Mutating a nanobody against a Lentilactobacillus PTS EIIA domain

The target is a PTS EIIA type-4 domain-containing protein from Lentilactobacillus, and the sequence here may be just one domain of it. The binder is a nanobody, numbered sequentially along its chain instead of by an antibody scheme.

Target sequence: MISIIVGTHGNFGVELVKSAEMIFGKQDQVTSVAMAGSDSLDVVKEKFTTAINQYSNENQVLLLTDLFGGTPFNVCAQIVATDSKRFELVAGVNLGMVLESFTSLNMDVHELADHLVSSGQQAIRKFEMPKDEEDDLI

Starting nanobody: QVQLQESGGGLVQAGGSLRLSCAASGNVDSSTFRGWYRQAPGKEREFVAGIVKDRTQYADSVKGRFTISRDNAKNTVYLQMNSLKPEDTAVYYCAAVLFSEWTLYWGQGTQVTVSS

Predicted complex (target, then binder):
Amino acid sequence: MISIIVGTHGNFGVELVKSAEMIFGKQDQVTSVAMAGSDSLDVVKEKFTTAINQYSNENQVLLLTDLFGGTPFNVCAQIVATDSKRFELVAGVNLGMVLESFTSLNMDVHELADHLVSSGQQAIRKFEMPKDEEDDLI
Amino acid sequence: QVQLQESGGGLVQAGGSLRLSCAASGNVDSSTFRGWYRQAPGKEREFVAGIVKDRTQYADSVKGRFTISRDNAKNTVYLQMNSLKPEDTAVYYCAAVLFSEWTLYWGQGTQVTVSS
């Protein structure tokens, strides 16, 4: 069983989870951590530790962050270093990654992370005028 | 390229039951998220129930009364609605999210009316 923590600068992760739940419904195994502009690194670390401690030690935890190398990311990297079998970290979170993670909570956390890197990139699509779709709509 | 068609809506007295069906054509399988949503007049469309793989999820307002299920051989998802209340009156839409395409597909909706 995997638990998910979305940790970001500001409320971005809070709103990502809310948007995903508009589509998939409320998820008990998902929480968010918001870094306020005034938060020290120690405060951010405490926020993640508190969120992790809400879950059973037997659950793996997927940590999803915004900017690679930002404070939420760096704190999460330290957490992964404490127990790399239980924790995994992916930066660059988007709505597609959050949505798909809800469908795969029974995977191994490291396999899920690899999958989300690939599928998160695939969720980014440039609009193109569909020639076949226009013809089909006639 | 997925088309969804709802059926099974209608008029029912409070306390009654209905079973909605959502048949899908096209490239769907058990990894496809399938859901039911409803929109009452003057309100926003809201999540009712969803299914993907072996996991189901329900809105708090329908837990214990509604059951979502799937028949993979028929590419059809069902919503069994029991103990219906007038506040369940809405147009019910089914939807599919295909992660291979990152696309949300909608059905056209089916009316459910629960009379007191």
């Amino acid at each position: 069983m995997i638990s998910i923590i979305v940790g970001t600068h500001g409320n971005f992760g809070v709103e990502l989870v809310k948007s995903a739940e508009m589509i998939f419904g409320k998820q008990d195994q998902v929480t968010s951590v918001a870094m306020a502009g005034s938060d020290s690194l120690d405060v951010v670390k405490e926020k993640f530790t508190t969120a992790i401690n809400q879950y059973s030690n037997e659950n793996q935890v997927l940590l999803l962050t915004d900017l690679f190398g930002g404070t939420p990311f760096n704190v999460c990297a330290q957490i992964v270093a404490t127990d790399s079998k239980r924790f995994e970290l992916v930066a660059g979170v988007n709505l597609g990654m959050v949505l798909e993670s809800f469908t795969s909570l029974n995977m191994d956390v490291h396999e899920l992370a690899d999958h989300l890197v690939s599928s998160g990139q695939q969720a980014i699509r440039k609009f193109e005028m569909p020639k076949d779709e226009e013809d089909d709509l006639i | 390229q997925v088309q969804l068609q709802e059926s099974g809506g209608g008029l029912v007295q409070a306390g009654g039951s209905l079973r909605l069906s959502c048949a899908a054509s096209g490239n769907v399988d058990s990894s496809t998220f399938r859901g039911w949503y409803r929109q009452a007049p003057g309100k926003e469309r809201e999540f009712v129930a969803g299914i993907v793989k072996d996991r189901t999820q329900y809105a708090d307002s329908v837990k214990g009364r509604f059951t979502i299920s799937r028949d993979n051989a028929k590419n059809t998802v069902y919503l069994q609605m029991n103990s219906l209340k007038p506040e369940d009156t809405a147009v019910y839409y089914c939807a599919a999210v295909l992660f291979s395409e990152w696309t949300l597909y909608w059905g056209q909706g089916t009316q459910v009316t629960v009379s007191s």

The site on the target includes the helical residues Ile23 and Phe24, the loop from Gly25 to Gln27, a stretch from Gly96 to Asn106, and a patch around Ala123 and Arg125. The nanobody meets it with all three CDR loops and with framework residues Tyr37 and Phe47. Every structure and binding effect described here is computed, and none is measured. Each design adds mutations to the parent sequence, meaning the best one so far.

When introduced into the starting nanobody, F33G and T103P are predicted to impair binding severely. In the parent, the binder's Phe33 in CDR1 rests against the target's Phe24, and its Thr103 in CDR3 hydrogen bonds to the target's Arg125. Glycine removes the ring, while proline removes the hydroxyl and constrains the backbone. The variant has no reliable modelled pose, so the reasons can only be inferred, and the parent stays.

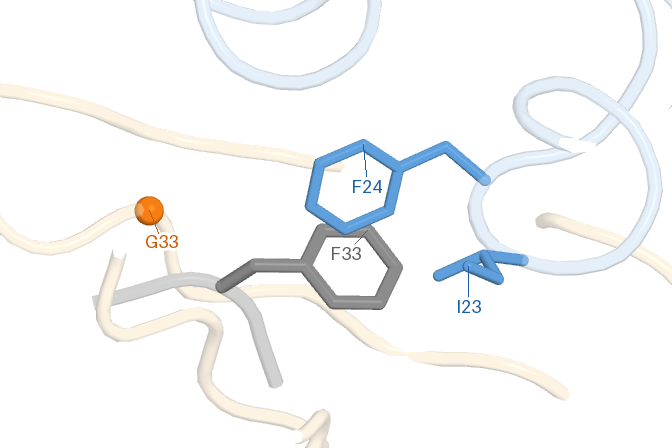
F33G beside the target's Ile23 and Phe24, with the old side chain in gray, the new one in orange and target residues in blue. Only one of the repeated predictions is pictured each time, with dashes for its possible hydrogen bonds; the description keeps to bonds found in a majority of the models.

The predicted effect of F33S with E101Y is a large drop in target engagement. Serine offers a small polar group where the binder had a ring against the target's Phe24. The binder's Glu101 in CDR3 bonds to the target's Arg125 through its backbone, which tyrosine could in principle still do. That makes lost packing a plausible cause, though no dependable pose confirms it.

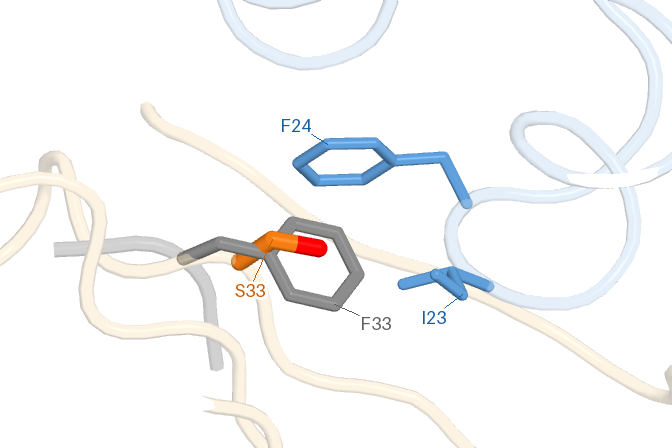
F33S near the target's Ile23 and Phe24.

For R55N with W102I, the modelled interface is much poorer than the parent's. The binder's Arg55 in CDR2 hydrogen bonds to the target's Gln27 and Phe102 backbone and lies against its Leu105, a span asparagine probably cannot cover. In CDR3, branched isoleucine replaces a tryptophan that covers the target's Gly96, Glu100 and Ala123. The variant's placement is uncertain, and either change could be responsible.

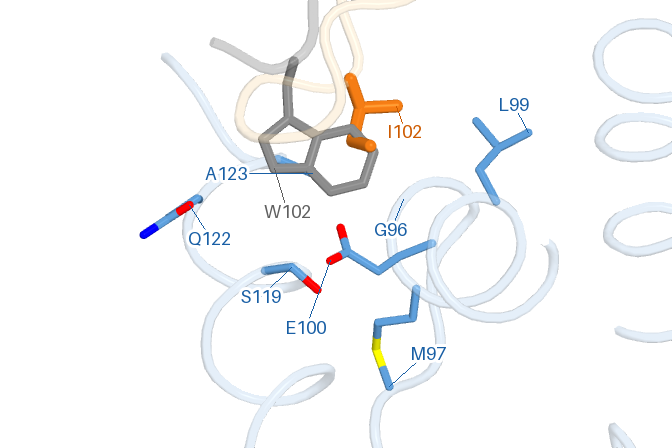
W102I among the target's Gly96, Glu100 and Ala123.

With F99W and T103L, the nanobody is expected to grip the target far less well. Its Phe99 in CDR3 sits among the target's Phe24, Leu99, Glu100 and Thr103, where a larger ring may not fit. Leucine at binder position 103 has no side-chain group to bond with the target's Arg125. No convincing pose emerges to test either idea.

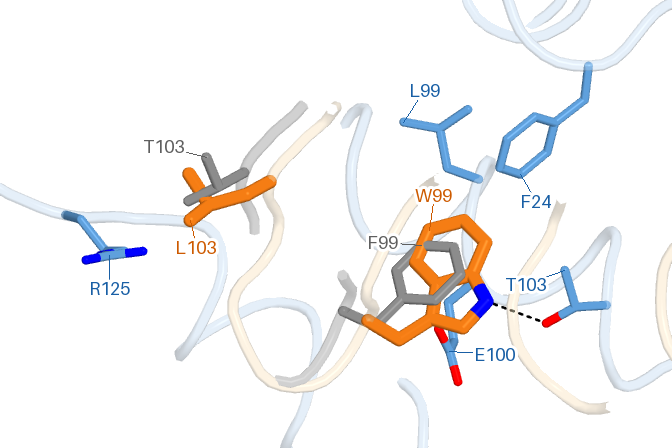
F99W and T103L with the target's Phe24, Leu99, Glu100, Thr103 and Arg125.

Judged against the parent, the K53Q and Q57E variant has a looser predicted hold. Both mutations are in CDR2, where Lys53 hydrogen bonds to the target's Ser104 and Gln57 only grazes its Phe24, Lys26 and Gln27. Together they remove a positive charge and add a negative one, which may suit this acidic target poorly. The new contacts cannot be assigned with confidence.

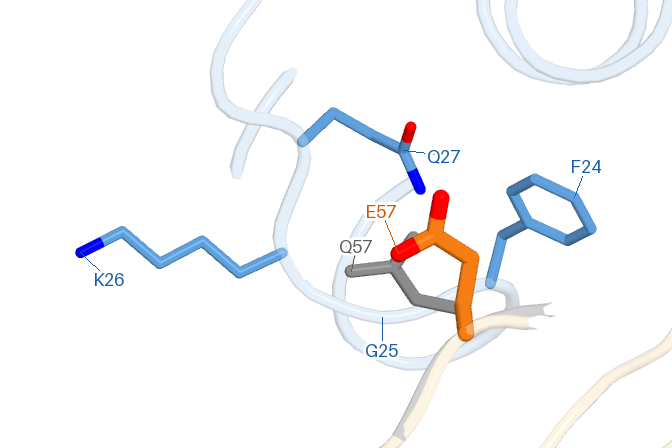
Q57E beside the target's Phe24, Lys26 and Gln27.

With V52A and R55D in place, computed binding is much weaker than for the parent. Alanine trims the binder's CDR2 valine, which touches the target's Thr103. Aspartate is short and cannot donate hydrogen bonds as the binder's Arg55 does to the target's Phe102 backbone. Both could loosen CDR2, and the model finds no settled pose.

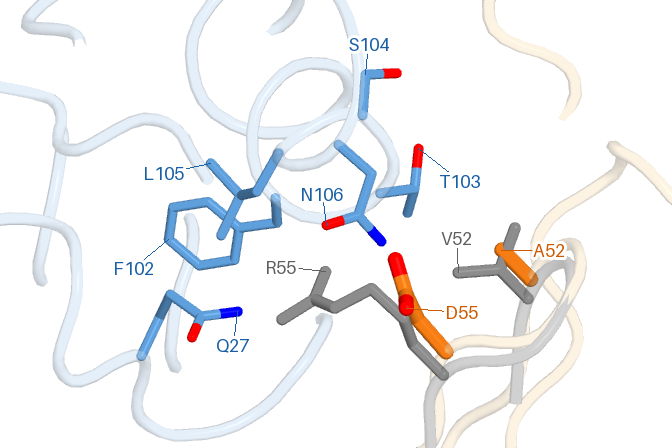
R55D and V52A near the target's Gln27, Phe102, Thr103 and Leu105.

Introducing F33R and W102L is predicted to impair binding greatly. Arginine brings a charge to the binder's nonpolar contact with the target's Phe24, and leucine offers less surface than tryptophan to the target's Gly96 and Ala123. With no trustworthy pose, the two effects cannot be separated.

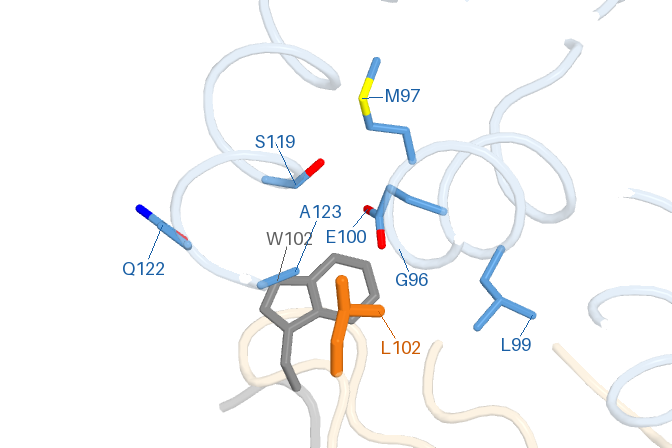
W102L facing the target's Gly96, Glu100 and Ala123.

Under V52I and W102F, predicted target engagement is comparable to the parent's. The binder's Ile52 touches the target's Thr103 just as valine does. Its new Phe102 keeps the target's Gly96 and Ala123, gives up Glu100, and picks up Leu95 and Leu99. Elsewhere, the bond from the binder's Lys53 to the target's Ser104 disappears. Both positions appear to tolerate these hydrophobic swaps, but with no net gain the parent is kept.

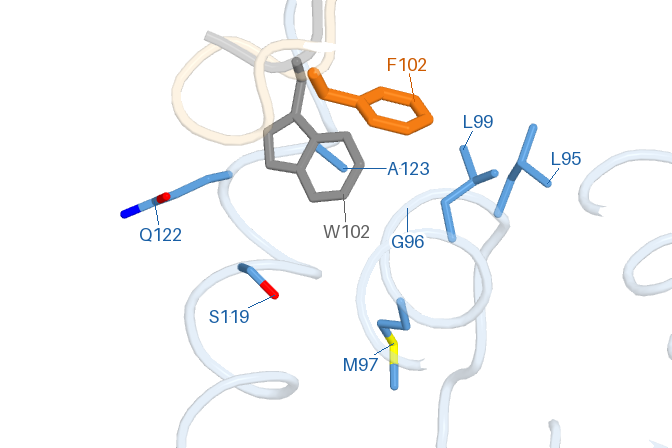
W102F among the target's Leu95, Gly96, Leu99 and Ala123.

The interface computed for K53Q with F99V is worse than the parent's. Glutamine replaces the lysine that reaches the target's Ser104, and valine is probably too short to fill the space between the target's Phe24, Leu99, Glu100 and Thr103. The pose is too uncertain to show which matters more.

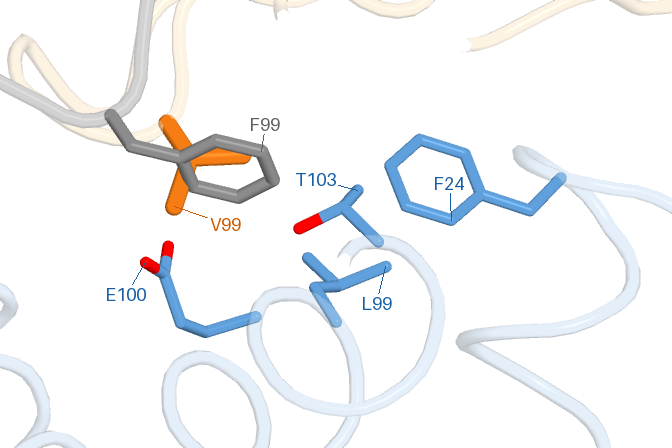
F99V beside the target's Phe24, Leu99, Glu100 and Thr103.

With F33G and Q57F, the binder's predicted grip is far worse. Glycine again strips a side chain from the target's Phe24. A new ring at binder position 57, on the edge of the target's Phe24 to Gln27 segment, does not rescue the design, which lacks a credible pose.

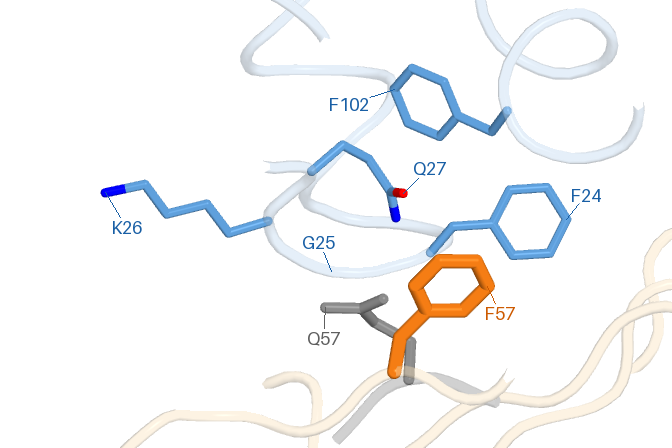
Q57F near the target's Phe24, Lys26, Gln27 and Phe102.

Compared with the parent, the Q57R and W102M variant is expected to hold the target more loosely. Arginine puts a long, positive side chain near the target's Lys26, which could repel it. Methionine replaces the rigid ring over the target's Gly96 and Ala123 with a flexible chain. No clear pose results, so neither mutation can be singled out.

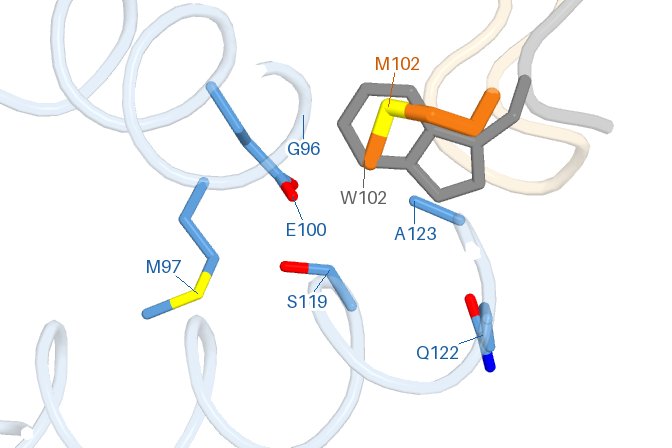
W102M near the target's Gly96, Glu100, Ser119 and Ala123.

With K53I and V97Y in place, modelled binding is far weaker. Isoleucine cannot make the binder's hydrogen bond to the target's Ser104, and it removes a charge. The binder's Val97 in CDR3 only brushes the target's Ile23 and Phe24, but the gap may be too small for tyrosine. The model cannot place this variant reliably.

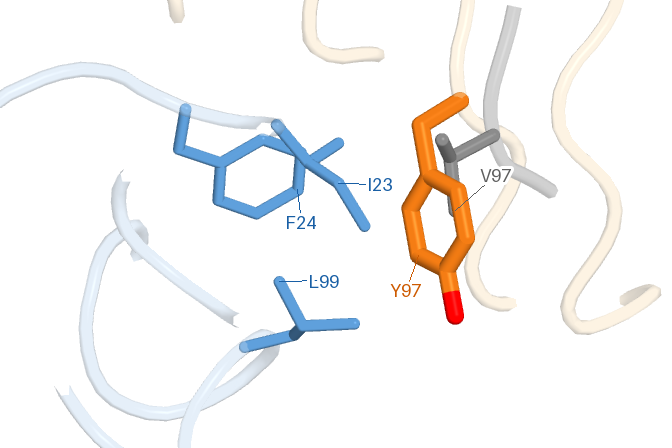
V97Y next to the target's Ile23, Phe24 and Leu99.

Added to the parent, F33Y and T103D are predicted to damage binding badly. Tyrosine keeps the ring against the target's Phe24 but adds a hydroxyl that may be hard to bury. Aspartate might seem a natural partner for the target's Arg125, which the binder's threonine bonds to, yet no reliable pose forms. The contacts leave this result unexplained.

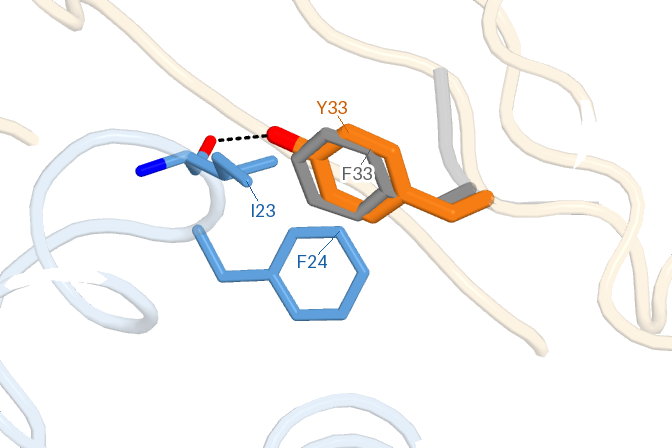
F33Y beside the target's Ile23 and Phe24.

The computed effect of F33R with F99I is sharply reduced engagement. Both of the binder's original rings lie against the target's Phe24, and they become a charged chain and a smaller, branched one. This probably disrupts the hydrophobic middle of the interface, although the variant has no firm pose of its own.

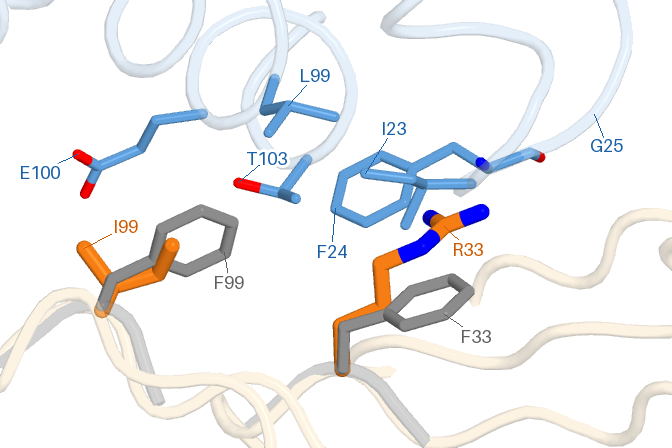
F99I and F33R laid onto the parent's pose, near the target's Ile23, Phe24, Leu99 and Thr103.

For V52N with F99Y, the predicted interface is much worse than the parent's. Each mutation adds a polar group to a binder side chain that presses against the target's Thr103. Burying such groups without hydrogen-bond partners is costly, which may account for the result, but the pose is unresolved.

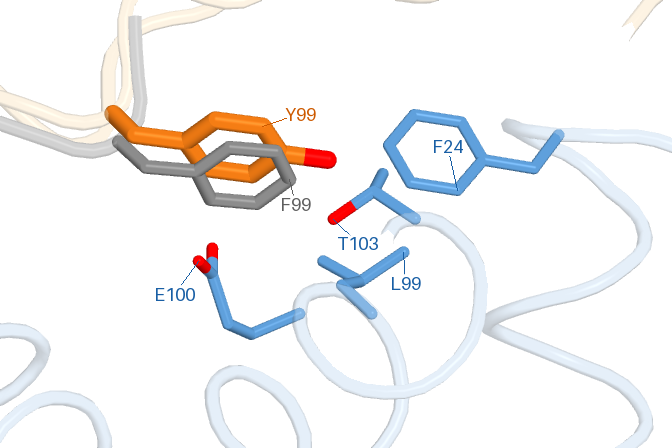
F99Y among the target's Phe24, Leu99, Glu100 and Thr103.

With F33G and Q57D, the nanobody is modelled to grip much less well, and its placement is again doubtful. Aspartate shortens the binder's Gln57 and sets a negative charge near the target's Lys26. F33G has now fared badly with three different partners, which suggests that the missing contact with the target's Phe24 matters. The parent is still the starting sequence.

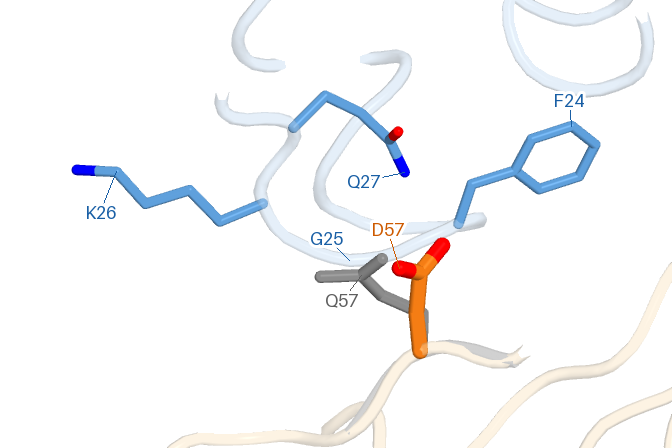
Q57D laid onto the parent's pose, beside the target's Phe24, Lys26 and Gln27.

Judged against the parent, the F33L and K53R variant has a far firmer predicted hold. The binder's Leu33 keeps the contact with the target's Phe24 and also reaches its Leu99. Arg53 retains the binder's positive charge but loses the bond to the target's Ser104, only skimming its Thr103. Packing around the target's Phe24 also shifts, as the binder's Val52 and Gln57 close in and its Phe99 lets go. A compact hydrophobic leucine may allow a closer fit, though neither mutation is tested alone. Both carry forward into the new parent sequence.

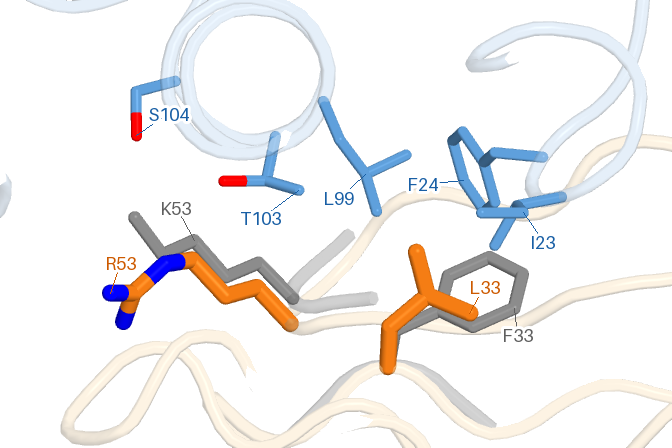
F33L and K53R with the target's Phe24, Leu99, Thr103 and Ser104.

With Q57N and W102M in place, predicted binding is stronger than for this new parent. Like the glutamine before it, the binder's Asn57 rests on the target's Phe24, and it adds hydrogen bonds to the backbone of the target's Phe24 and Lys26. The shorter, neutral amide seems to have the right reach. The binder's Met102 keeps tryptophan's contacts with the target's Gly96 and Ala123 and adds Ser119. W102M fared worse alongside Q57R, but the parent differed too, so the credit cannot be divided. Both mutations are kept.

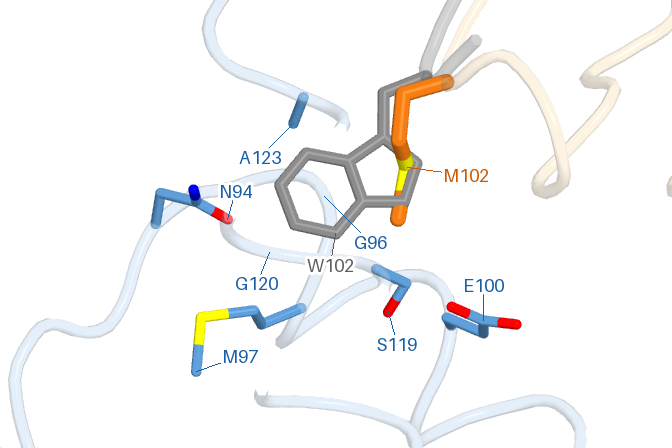
W102M against the target's Gly96, Ser119 and Ala123.

This last design is the best overall. It carries F33L, K53R, Q57N and W102M, has a confidently modelled interface, and is predicted to bind far better than the starting nanobody.

Final sequence: QVQLQESGGGLVQAGGSLRLSCAASGNVDSSTLRGWYRQAPGKEREFVAGIVRDRTNYADSVKGRFTISRDNAKNTVYLQMNSLKPEDTAVYYCAAVLFSEMTLYWGQGTQVTVSS

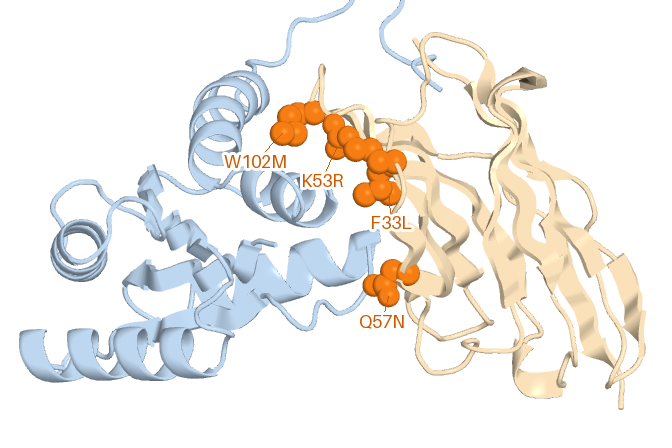
The final complex, with the target in pale blue, the binder in pale orange and the mutated side chains as orange spheres.

The predictions favor a binder that surrounds the target's Ile23, Phe24 and Leu99 with well-fitted hydrophobic side chains. On the nanobody, that means leucine at 33, valine or perhaps isoleucine at 52, valine at 97 and phenylalanine at 99. Framework Tyr37 and Phe47, never varied here, complete the patch, with Tyr37 bonding to the target's Ile23 backbone. Binder position 102 suits a hydrophobic residue over the target's Gly96 and Ala123, with methionine in the best design and tryptophan or phenylalanine also workable.

Around that core, the predictions favor polar groups of the right length. The binder's Arg55 bonds to the target's Gln27 and Phe102 backbone, its Asn57 to the Phe24 and Lys26 backbone, and its Thr103 and Glu101 backbone to Arg125. A positive residue at binder position 53 goes with the better designs, while its bond to the target's Ser104 appears dispensable.

Since all mutations come in pairs, the things to avoid are tentative. The predictions disfavor glycine or polar and charged residues at binder position 33, shrinking or polar changes at 52, a shorter residue at 55, a charge or ring at 57, bulk at 97, and the tested replacements for the binder's Phe99 and Thr103.